Editing a minibinder against a copper(I)-binding protein

A histidine set among methionines is the most distinctive residue of this site on the copper(I)-binding protein. It lies on a strand near other histidines, with flexible-looking loops alongside. The binder has 64 residues and presents an N-terminal loop and two helices. All structures and binding outcomes here come from computation, not measurement.

Target sequence: MSVSQRSIMKRRAMWGLFALMMSAGTAHAQDLEVTDAQLRLLPGDLPAAGYFTLHNAGSDAVTLSGAESAAFAMTHMHLSTEEDGMASMKSVDQLEVATDETLEFAPGGYHLMFMKRQQPLEVGDEVEVTLQFEDQPPLPVTFEVVSPASM

Starting binder sequence: SDDDEELSEAEVASIVRQFEQVIEDLERQLRRASPAARRRIRRLLRELRQQMEEFLREVREQRQ

In silico complex, binder last:
Amino acid sequence: MSVSQRSIMKRRAMWGLFALMMSAGTAHAQDLEVTDAQLRLLPGDLPAAGYFTLHNAGSDAVTLSGAESAAFAMTHMHLSTEEDGMASMKSVDQLEVATDETLEFAPGGYHLMFMKRQQPLEVGDEVEVTLQFEDQPPLPVTFEVVSPASM
Amino acid sequence: SDDDEELSEAEVASIVRQFEQVIEDLERQLRRASPAARRRIRRLLRELRQQMEEFLREVREQRQ
Repeated sequence: MSVSQRSIMKRRAMWGLFALMMSAGTAHAQDLEVTDAQLRLLPGDLPAAGYFTLHNAGSDAVTLSGAESAAFAMTHMHLSTEEDGMASMKSVDQLEVATDETLEFAPGGYHLMFMKRQQPLEVGDEVEVTLQFEDQPPLPVTFEVVSPASM
Repeated sequence: SDDDEELSEAEVASIVRQFEQVIEDLERQLRRASPAARRRIRRLLRELRQQMEEFLREVREQRQ
């Protein structure tokens, strides 16, 4: 039974049809489109939060399994479910993104948590975060470092 | 574990203390804020408290 999480992103019907693009390097993540990649930076050693939008324009589903950045020793995926003072947080090991599906990491939903900062960072910097997948090569993405107030 | 791949108890305490300091500073700002600024600060406080809880949960899950 494969129904439990296949249509997690039920609000994805708005994406238009992407023409299938066959490239010689389809093992690359070139059919994955990342937009609005931001790293929310807090003072000191506080964990940073990562947000982005990922659209799968490819012909096959992909499975997002994590992220890494040289700027932090540890990165985890989380789903926040707090909606009125009832906090519930889940670690997320994997997220399947179907063809033509858009996965959104946004406040109040999915996010990356970056821990144990390895280098100085300031608002306005750019940080490379590599998204990791089970079934294709990692995807490097540039995140813009932003203040908490801009989120 | 005392490996570098996990946070030590001292590191966890330092991070919790930093969360508390940021939260206290925002609470002070909240008392002087306009109505619009209050709404933004309350949202940020809620998110920071949630992040602290997530952090502590990750620490618990990483420990044996």

That histidine is the target's His78, which sits with His76 and His111 under the binder's second helix. The first helix meets the target loop from Pro43 to Pro47, and the binder's loop reaches the target's Met74 and Lys116. Each variant is built on and compared with the current lead, initially the starting design. Edited residues are always the binder's.

The opening variant changes glutamate 5 to histidine in the loop, where Glu5 only grazes the target's Met74. Taken alone, it may well bind less tightly than the current lead, by prediction, and is dropped. No reliable pose emerges, and so slight an original contact does not explain the loss.

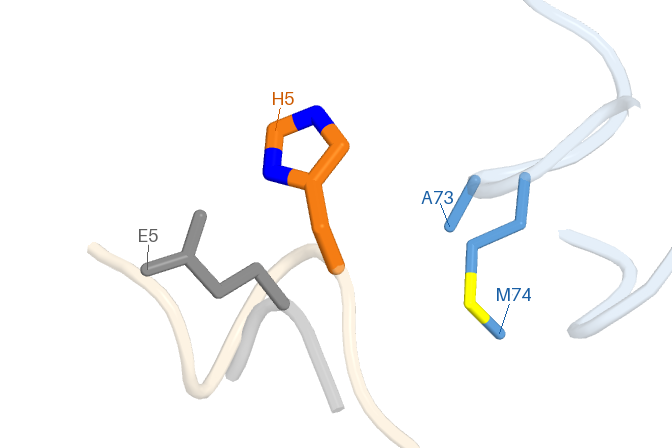
Glutamate 5 to histidine near the target's Ala73 and Met74, with the old side chain gray, the new one orange and target residues blue. Throughout, dashed lines are the polar contacts of just the one model drawn; the discussion ignores those that don't recur across predictions.

Next door is aspartate 4 to leucine. Asp4 makes a backbone hydrogen bond with the target's Lys116. The variant is annotated as lowering predicted affinity and is set aside. Its placement is again uncertain. A backbone bond needs no particular side chain, so any effect on that bond is probably indirect.

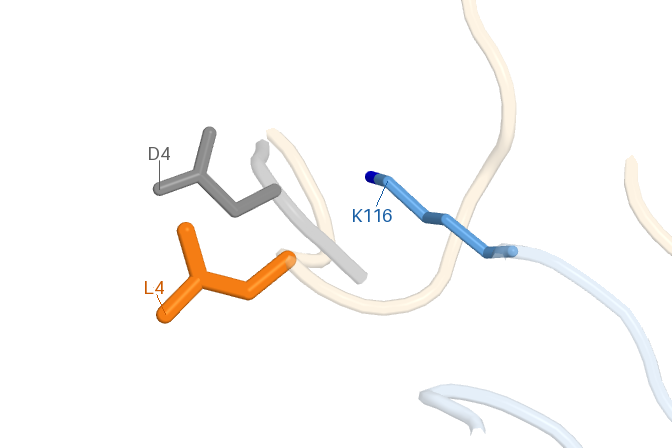
Aspartate 4 to leucine beside the target's Lys116.

In the second helix, glutamate 53 to aspartate shortens a side chain that brushes the target's Ala87. This variant is modelled to engage the target about as strongly as the current lead, which stays. Asp53 holds no lasting contact, suggesting that the original touch contributes little.

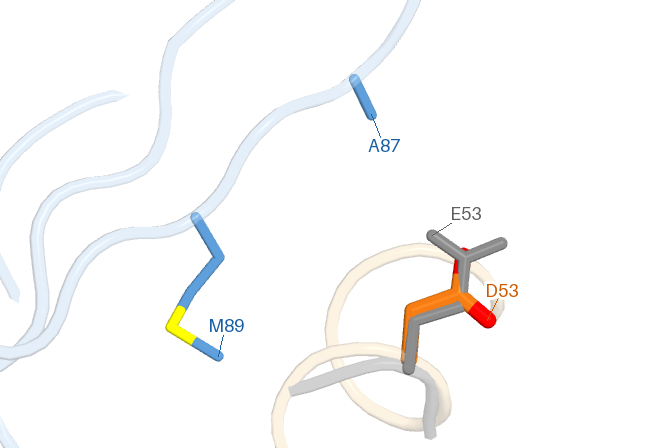
Glutamate 53 to aspartate near the target's Ala87 and Met89.

Glutamate 54 to arginine reverses the neighbouring charge. Glu54 rests against the target's Met89 and hydrogen-bonds to its His111. On its own, the edit is predicted to make binding far less tight, and it is discarded. The model finds no dependable pose. Arginine is longer and its side chain cannot accept hydrogen bonds, so it probably fits poorly where a carboxylate meets histidine.

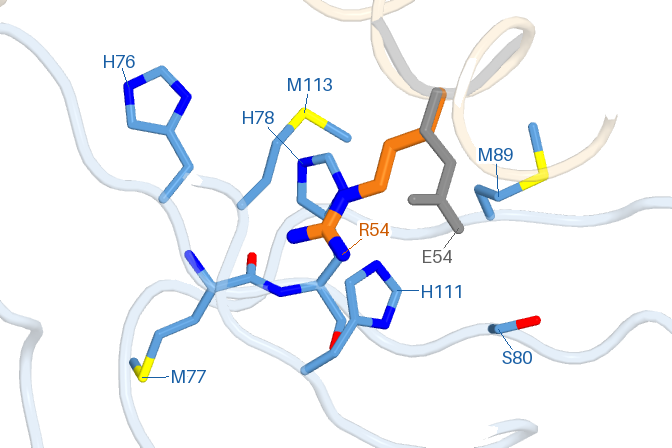
Glutamate 54 to arginine, laid onto the earlier design's pose, among the target's His76, His78, Met89 and His111.

One turn back along the helix comes glutamine 51 to aspartate. Gln51 lies loosely near the target's Arg40, Leu42, Pro47, Ala49 and Met113. The variant is classed as affinity-enhancing in the prediction and becomes the current lead. Asp51 forms a salt bridge with Arg40, which already pairs with the binder's Glu47. Elsewhere, the binder's Glu11 pairs with the target's Lys116, and its Phe55 settles against the target's Met113. The likely gain comes from replacing a loosely held amide with a short acid facing a positive charge.

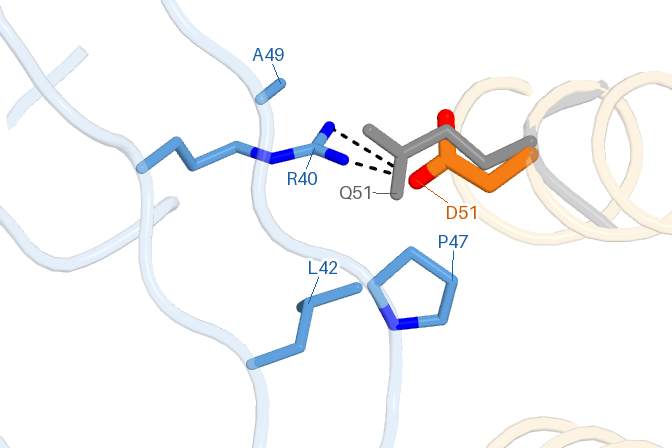
Glutamine 51 to aspartate with the target's Arg40, Leu42, Pro47 and Ala49.

Back in the loop, leucine 7 to phenylalanine enlarges a residue that leans on the target's Met74 and Lys116. This variant is expected to engage the target more strongly and takes over as the current lead, carrying Asp51 with it. Phe7 keeps the same partners, and its broad ring plausibly covers the methionine and the lysine's hydrocarbon stem better. The interface also shifts: the binder's Glu6 gains a backbone hydrogen bond with Lys116 and its Glu54 meets the target's His78, while its Phe55 eases off the target's Met113 and Met115.

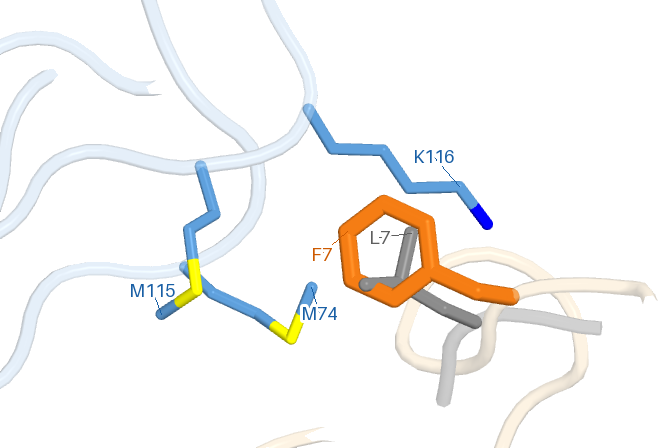
Leucine 7 to phenylalanine against the target's Met74, Met115 and Lys116.

In the first helix, phenylalanine 19 to methionine replaces a ring that lies on the target's Leu46 and Pro47. Taken alone, this variant may well bind far less tightly in the model, and it is not kept. Met19 reaches Leu46 but loses Pro47. Aromatic faces stack well on proline, and a thin, flexible chain is probably a poor substitute despite being hydrophobic.

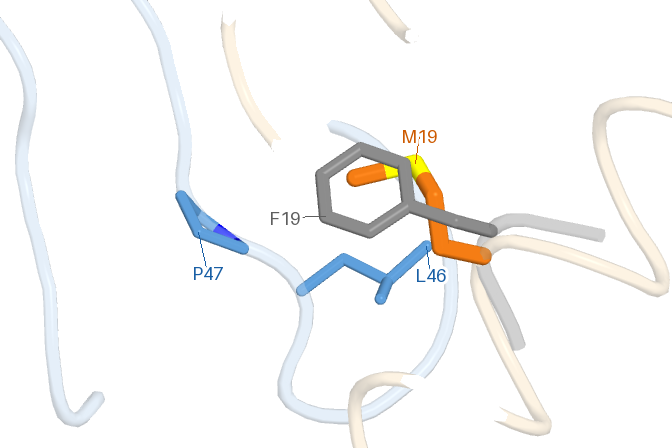
Phenylalanine 19 to methionine beside the target's Leu46 and Pro47.

Another variant combines glutamine 18 to valine with aspartate 51 to tyrosine. Gln18, in the first helix, hydrogen-bonds to the target's Asp45, including its backbone, and touches its Leu46. Asp51 holds the salt bridge to the target's Arg40. The pair is annotated as sharply lowering predicted affinity and is dropped. No trustworthy pose results. Valine's side chain cannot hydrogen-bond and tyrosine lacks the charge, so either edit or both could be responsible.

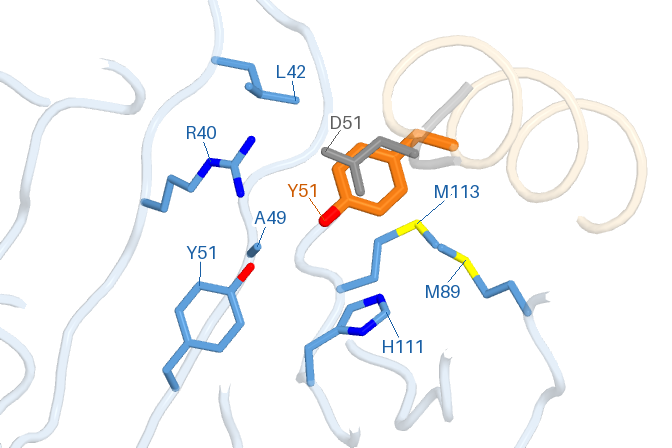
Aspartate 51 to tyrosine in the binder, near the target's Arg40, Leu42, Tyr51 and Met113.

Glutamate 58 to tyrosine sits late in the second helix. Glu58 hydrogen-bonds to the target's His76 and His78 and presses against them and Met115. The variant is computed to engage the target about as strongly as the current lead, which is retained. Tyr58 keeps the His76 bond and the packing with His76 and Met115, but leaves His78. The binder's Arg43 gains a hydrogen bond to the backbone of the target's Met151, while its Gln50 loses one to the target's Ser80. The acid at 58 appears replaceable.

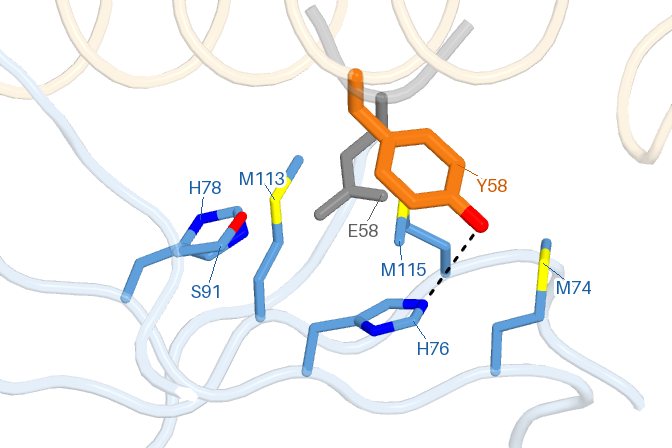
Glutamate 58 to tyrosine among the target's His76, His78 and Met115.

Glutamate 54 to tryptophan returns to a residue that now hydrogen-bonds to the target's His78 and His111 and lies against its His78, Met89 and Met113. By itself, the edit is predicted to loosen binding, and it is left behind. Trp54 spreads onto the target's His76 and Met115 as well and still bonds to His78, but the His111 bond goes, and the binder's Glu58 loses hold of His76 and Met115. The indole seems to crowd its neighbour. As with arginine, a larger side chain without the carboxylate appears ill suited here.

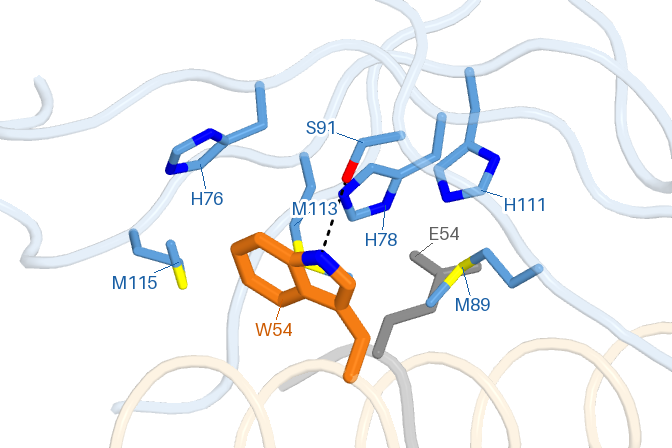
Glutamate 54 to tryptophan among the target's His76, His78, Met89, His111 and Met113.

The adjacent edit is phenylalanine 55 to leucine, at a residue resting on the target's Pro47. The variant is marked as affinity-lowering in the model and is not adopted. Leu55 leaves the proline and only skims the target's Met113 and Met115. The smaller side chain probably fills the space between these residues less well.

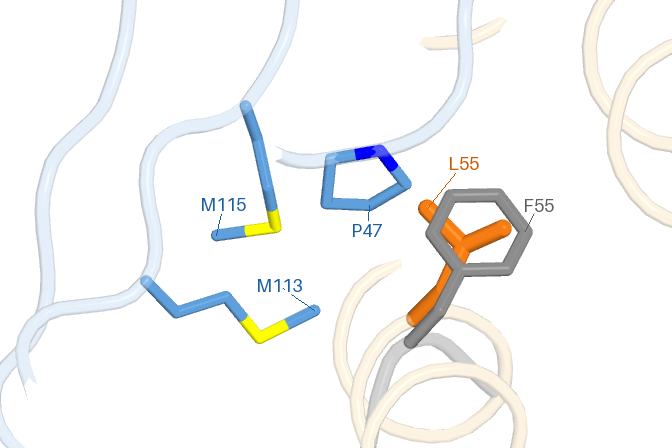
Phenylalanine 55 to leucine near the target's Pro47, Met113 and Met115.

Aspartate 51 to tryptophan puts a large ring in place of the acid paired with the target's Arg40. This variant is predicted to engage the target far less strongly, and Asp51 stays. Trp51 lies against the target's Pro47, Ala48, Ala49, His111 and Met113, but the salt bridge is gone, as is the bond from the binder's Gln50 to the target's Ser80. Broader contact apparently cannot repay the lost charge pairing, and bulk may disturb the helix's seating. The earlier variant with Tyr51 is consistent with this.

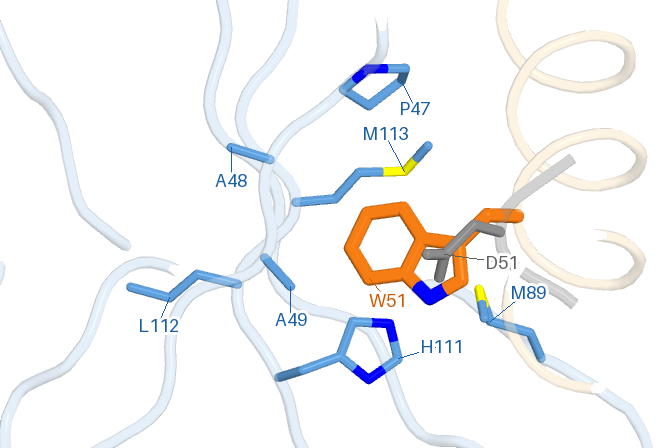
Aspartate 51 to tryptophan with the target's Pro47, Ala48, Ala49, His111 and Met113.

Glutamate 6 to arginine and arginine 57 to glutamine arrive together. Glu6, in the loop, has a backbone hydrogen bond with the target's Lys116, and Arg57, in the second helix, leans on the target's Met89. Taken together, they may well give tighter predicted binding, and both are carried into the current lead. Arg6 and Gln57 keep those same contacts, while the binder's Glu54 adds a hydrogen bond to the target's Ser80. Removing the neighbouring arginine might free Glu54 to turn, but neither edit is tested separately, so the credit cannot be assigned.

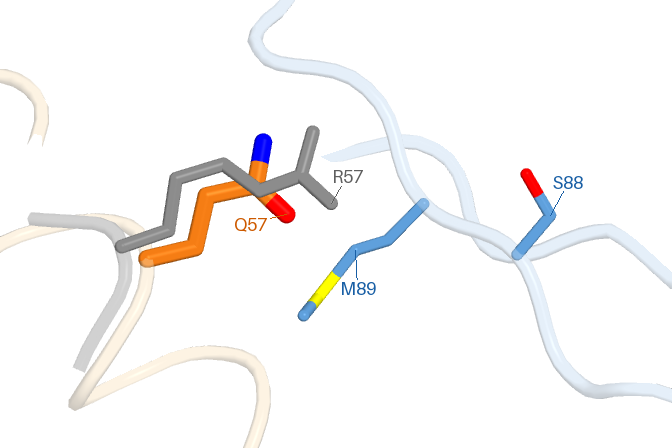
Arginine 57 to glutamine beside the target's Ser88 and Met89.

Phenylalanine 19 to tyrosine adds a hydroxyl to the ring covering the target's Leu46 and Pro47. The variant is annotated as roughly preserving predicted affinity, and the current lead stands. Tyr19 keeps both partners, and the binder's Glu11 pairs with the target's Lys116. Set beside the methionine result, this suggests that the aromatic ring is what matters.

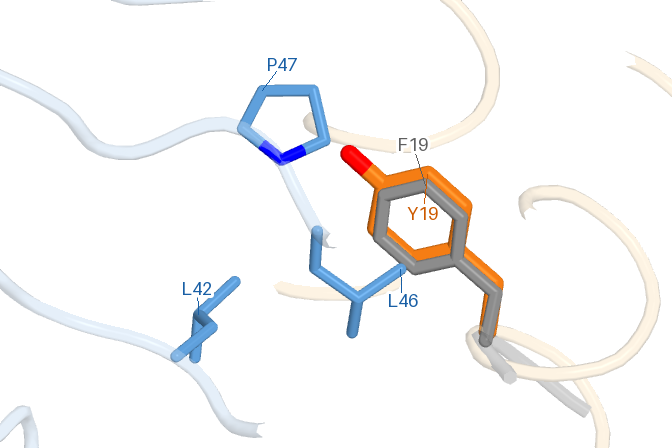
Phenylalanine 19 to tyrosine with the target's Leu42, Leu46 and Pro47.

Aspartate 4 to phenylalanine revisits the loop, where Asp4 now only brushes the target's Ala73, Met74 and Lys116. The variant is modelled to engage the target about as strongly as the current lead and is not carried forward. Phe4 makes a backbone hydrogen bond with Lys116, and the binder's Glu11 pairs with that lysine too. Leucine was tried in an earlier version of the loop, so its different outcome may reflect context, though the contacts do not settle this.

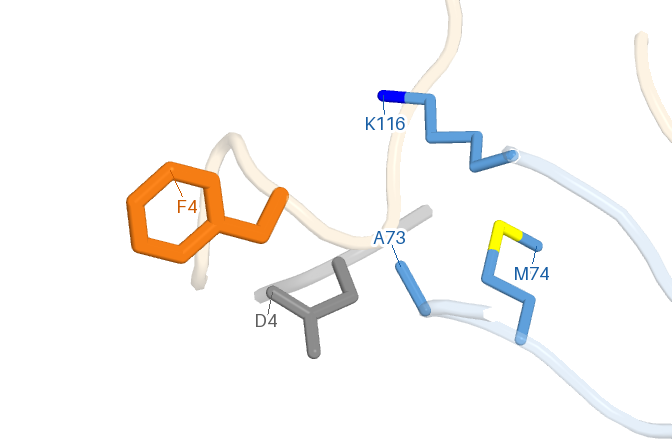
Aspartate 4 to phenylalanine near the target's Ala73, Met74 and Lys116.

Glutamate 58 to valine replaces the acid that bonds to the target's His76 and His78 and touches its Met115. Taken alone, this variant may well bind about as tightly in the prediction, and Glu58 remains. Val58 sits against His76 and Met115 without hydrogen bonds, and the binder's Glu11 again pairs with the target's Lys116. Glutamate, tyrosine and valine all cover His76 and Met115, so that packing may matter more than polarity.

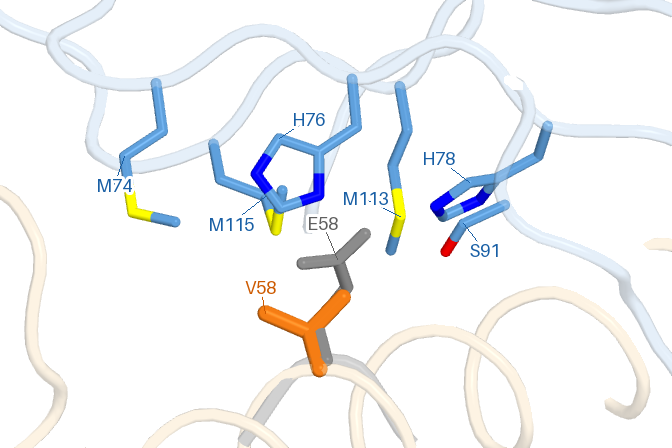
Glutamate 58 to valine among the target's His76, His78 and Met115.

Glutamate 53 to isoleucine is paired with phenylalanine 55 to valine in the second helix. Glu53 has no stable partner, and Phe55 by now lightly touches the target's Pro47 and Met113. The variant is classed as lowering predicted affinity and is dropped. Ile53 meets the target's Ala87 and Val55 its Pro47, and the binder's Glu11, Gln50 and Asp51 also gain contacts, so contacts alone do not explain the decline. Losing the ring would echo the leucine result, but both new residues are also beta-branched and less comfortable in a helix.

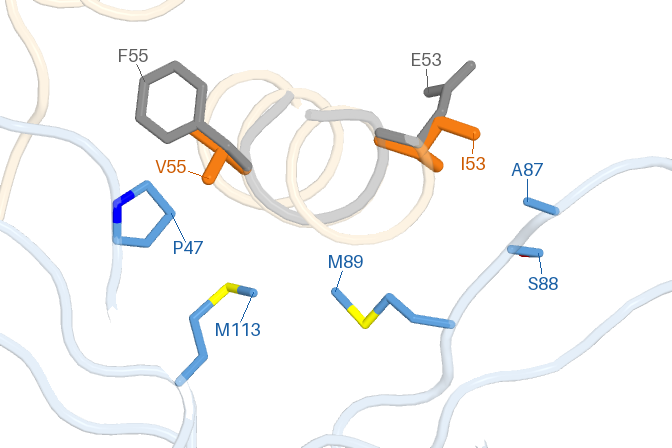
Phenylalanine 55 to valine and glutamate 53 to isoleucine near the target's Pro47, Ala87, Met89 and Met113.

The best design overall carries glutamine 51 to aspartate, leucine 7 to phenylalanine, glutamate 6 to arginine and arginine 57 to glutamine. It is predicted to bind far better than the start, with a confidently modelled interface.

Final binder sequence: SDDDERFSEAEVASIVRQFEQVIEDLERQLRRASPAARRRIRRLLRELRQDMEEFLQEVREQRQ

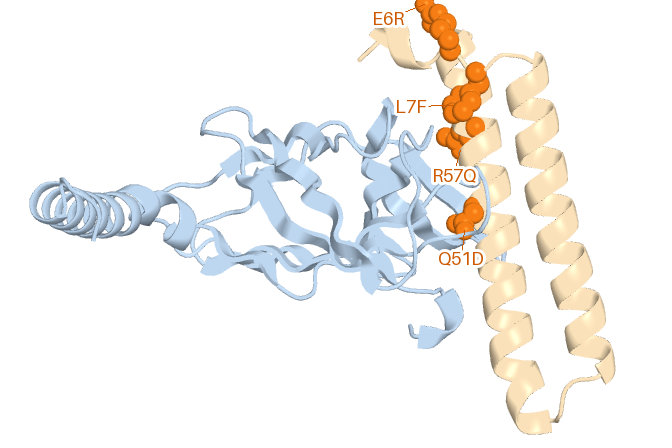
The whole final complex, with the target pale blue, the binder pale orange and side chains that differ from the start as orange spheres.

The predictions favor a binder that brings acids to the target's strands: a short aspartate at 51, joining Glu47 against the target's Arg40, and glutamate at 54 against the target's His78, Ser80 and His111. They favor aromatic rings at 7, over the target's Met74 and Lys116, at 19, over its Leu46 and Pro47, and at 55, near Pro47. Arg6 and Gln57 are favored as a pair. The binder's Gln18 keeps its bonds to the target's Asp45, and its Val22, Leu44 and Leu48 supply hydrophobic contacts, though none of these is tested alone. Position 58 tolerates varied side chains, and 53 accepts either acid. The predictions argue against bulk at 51, arginine or tryptophan at 54, and trading the rings at 19 or 55 for aliphatic chains. Edits at 4 and 5 bring no predicted gain, and touching more of the target does not by itself improve predicted binding.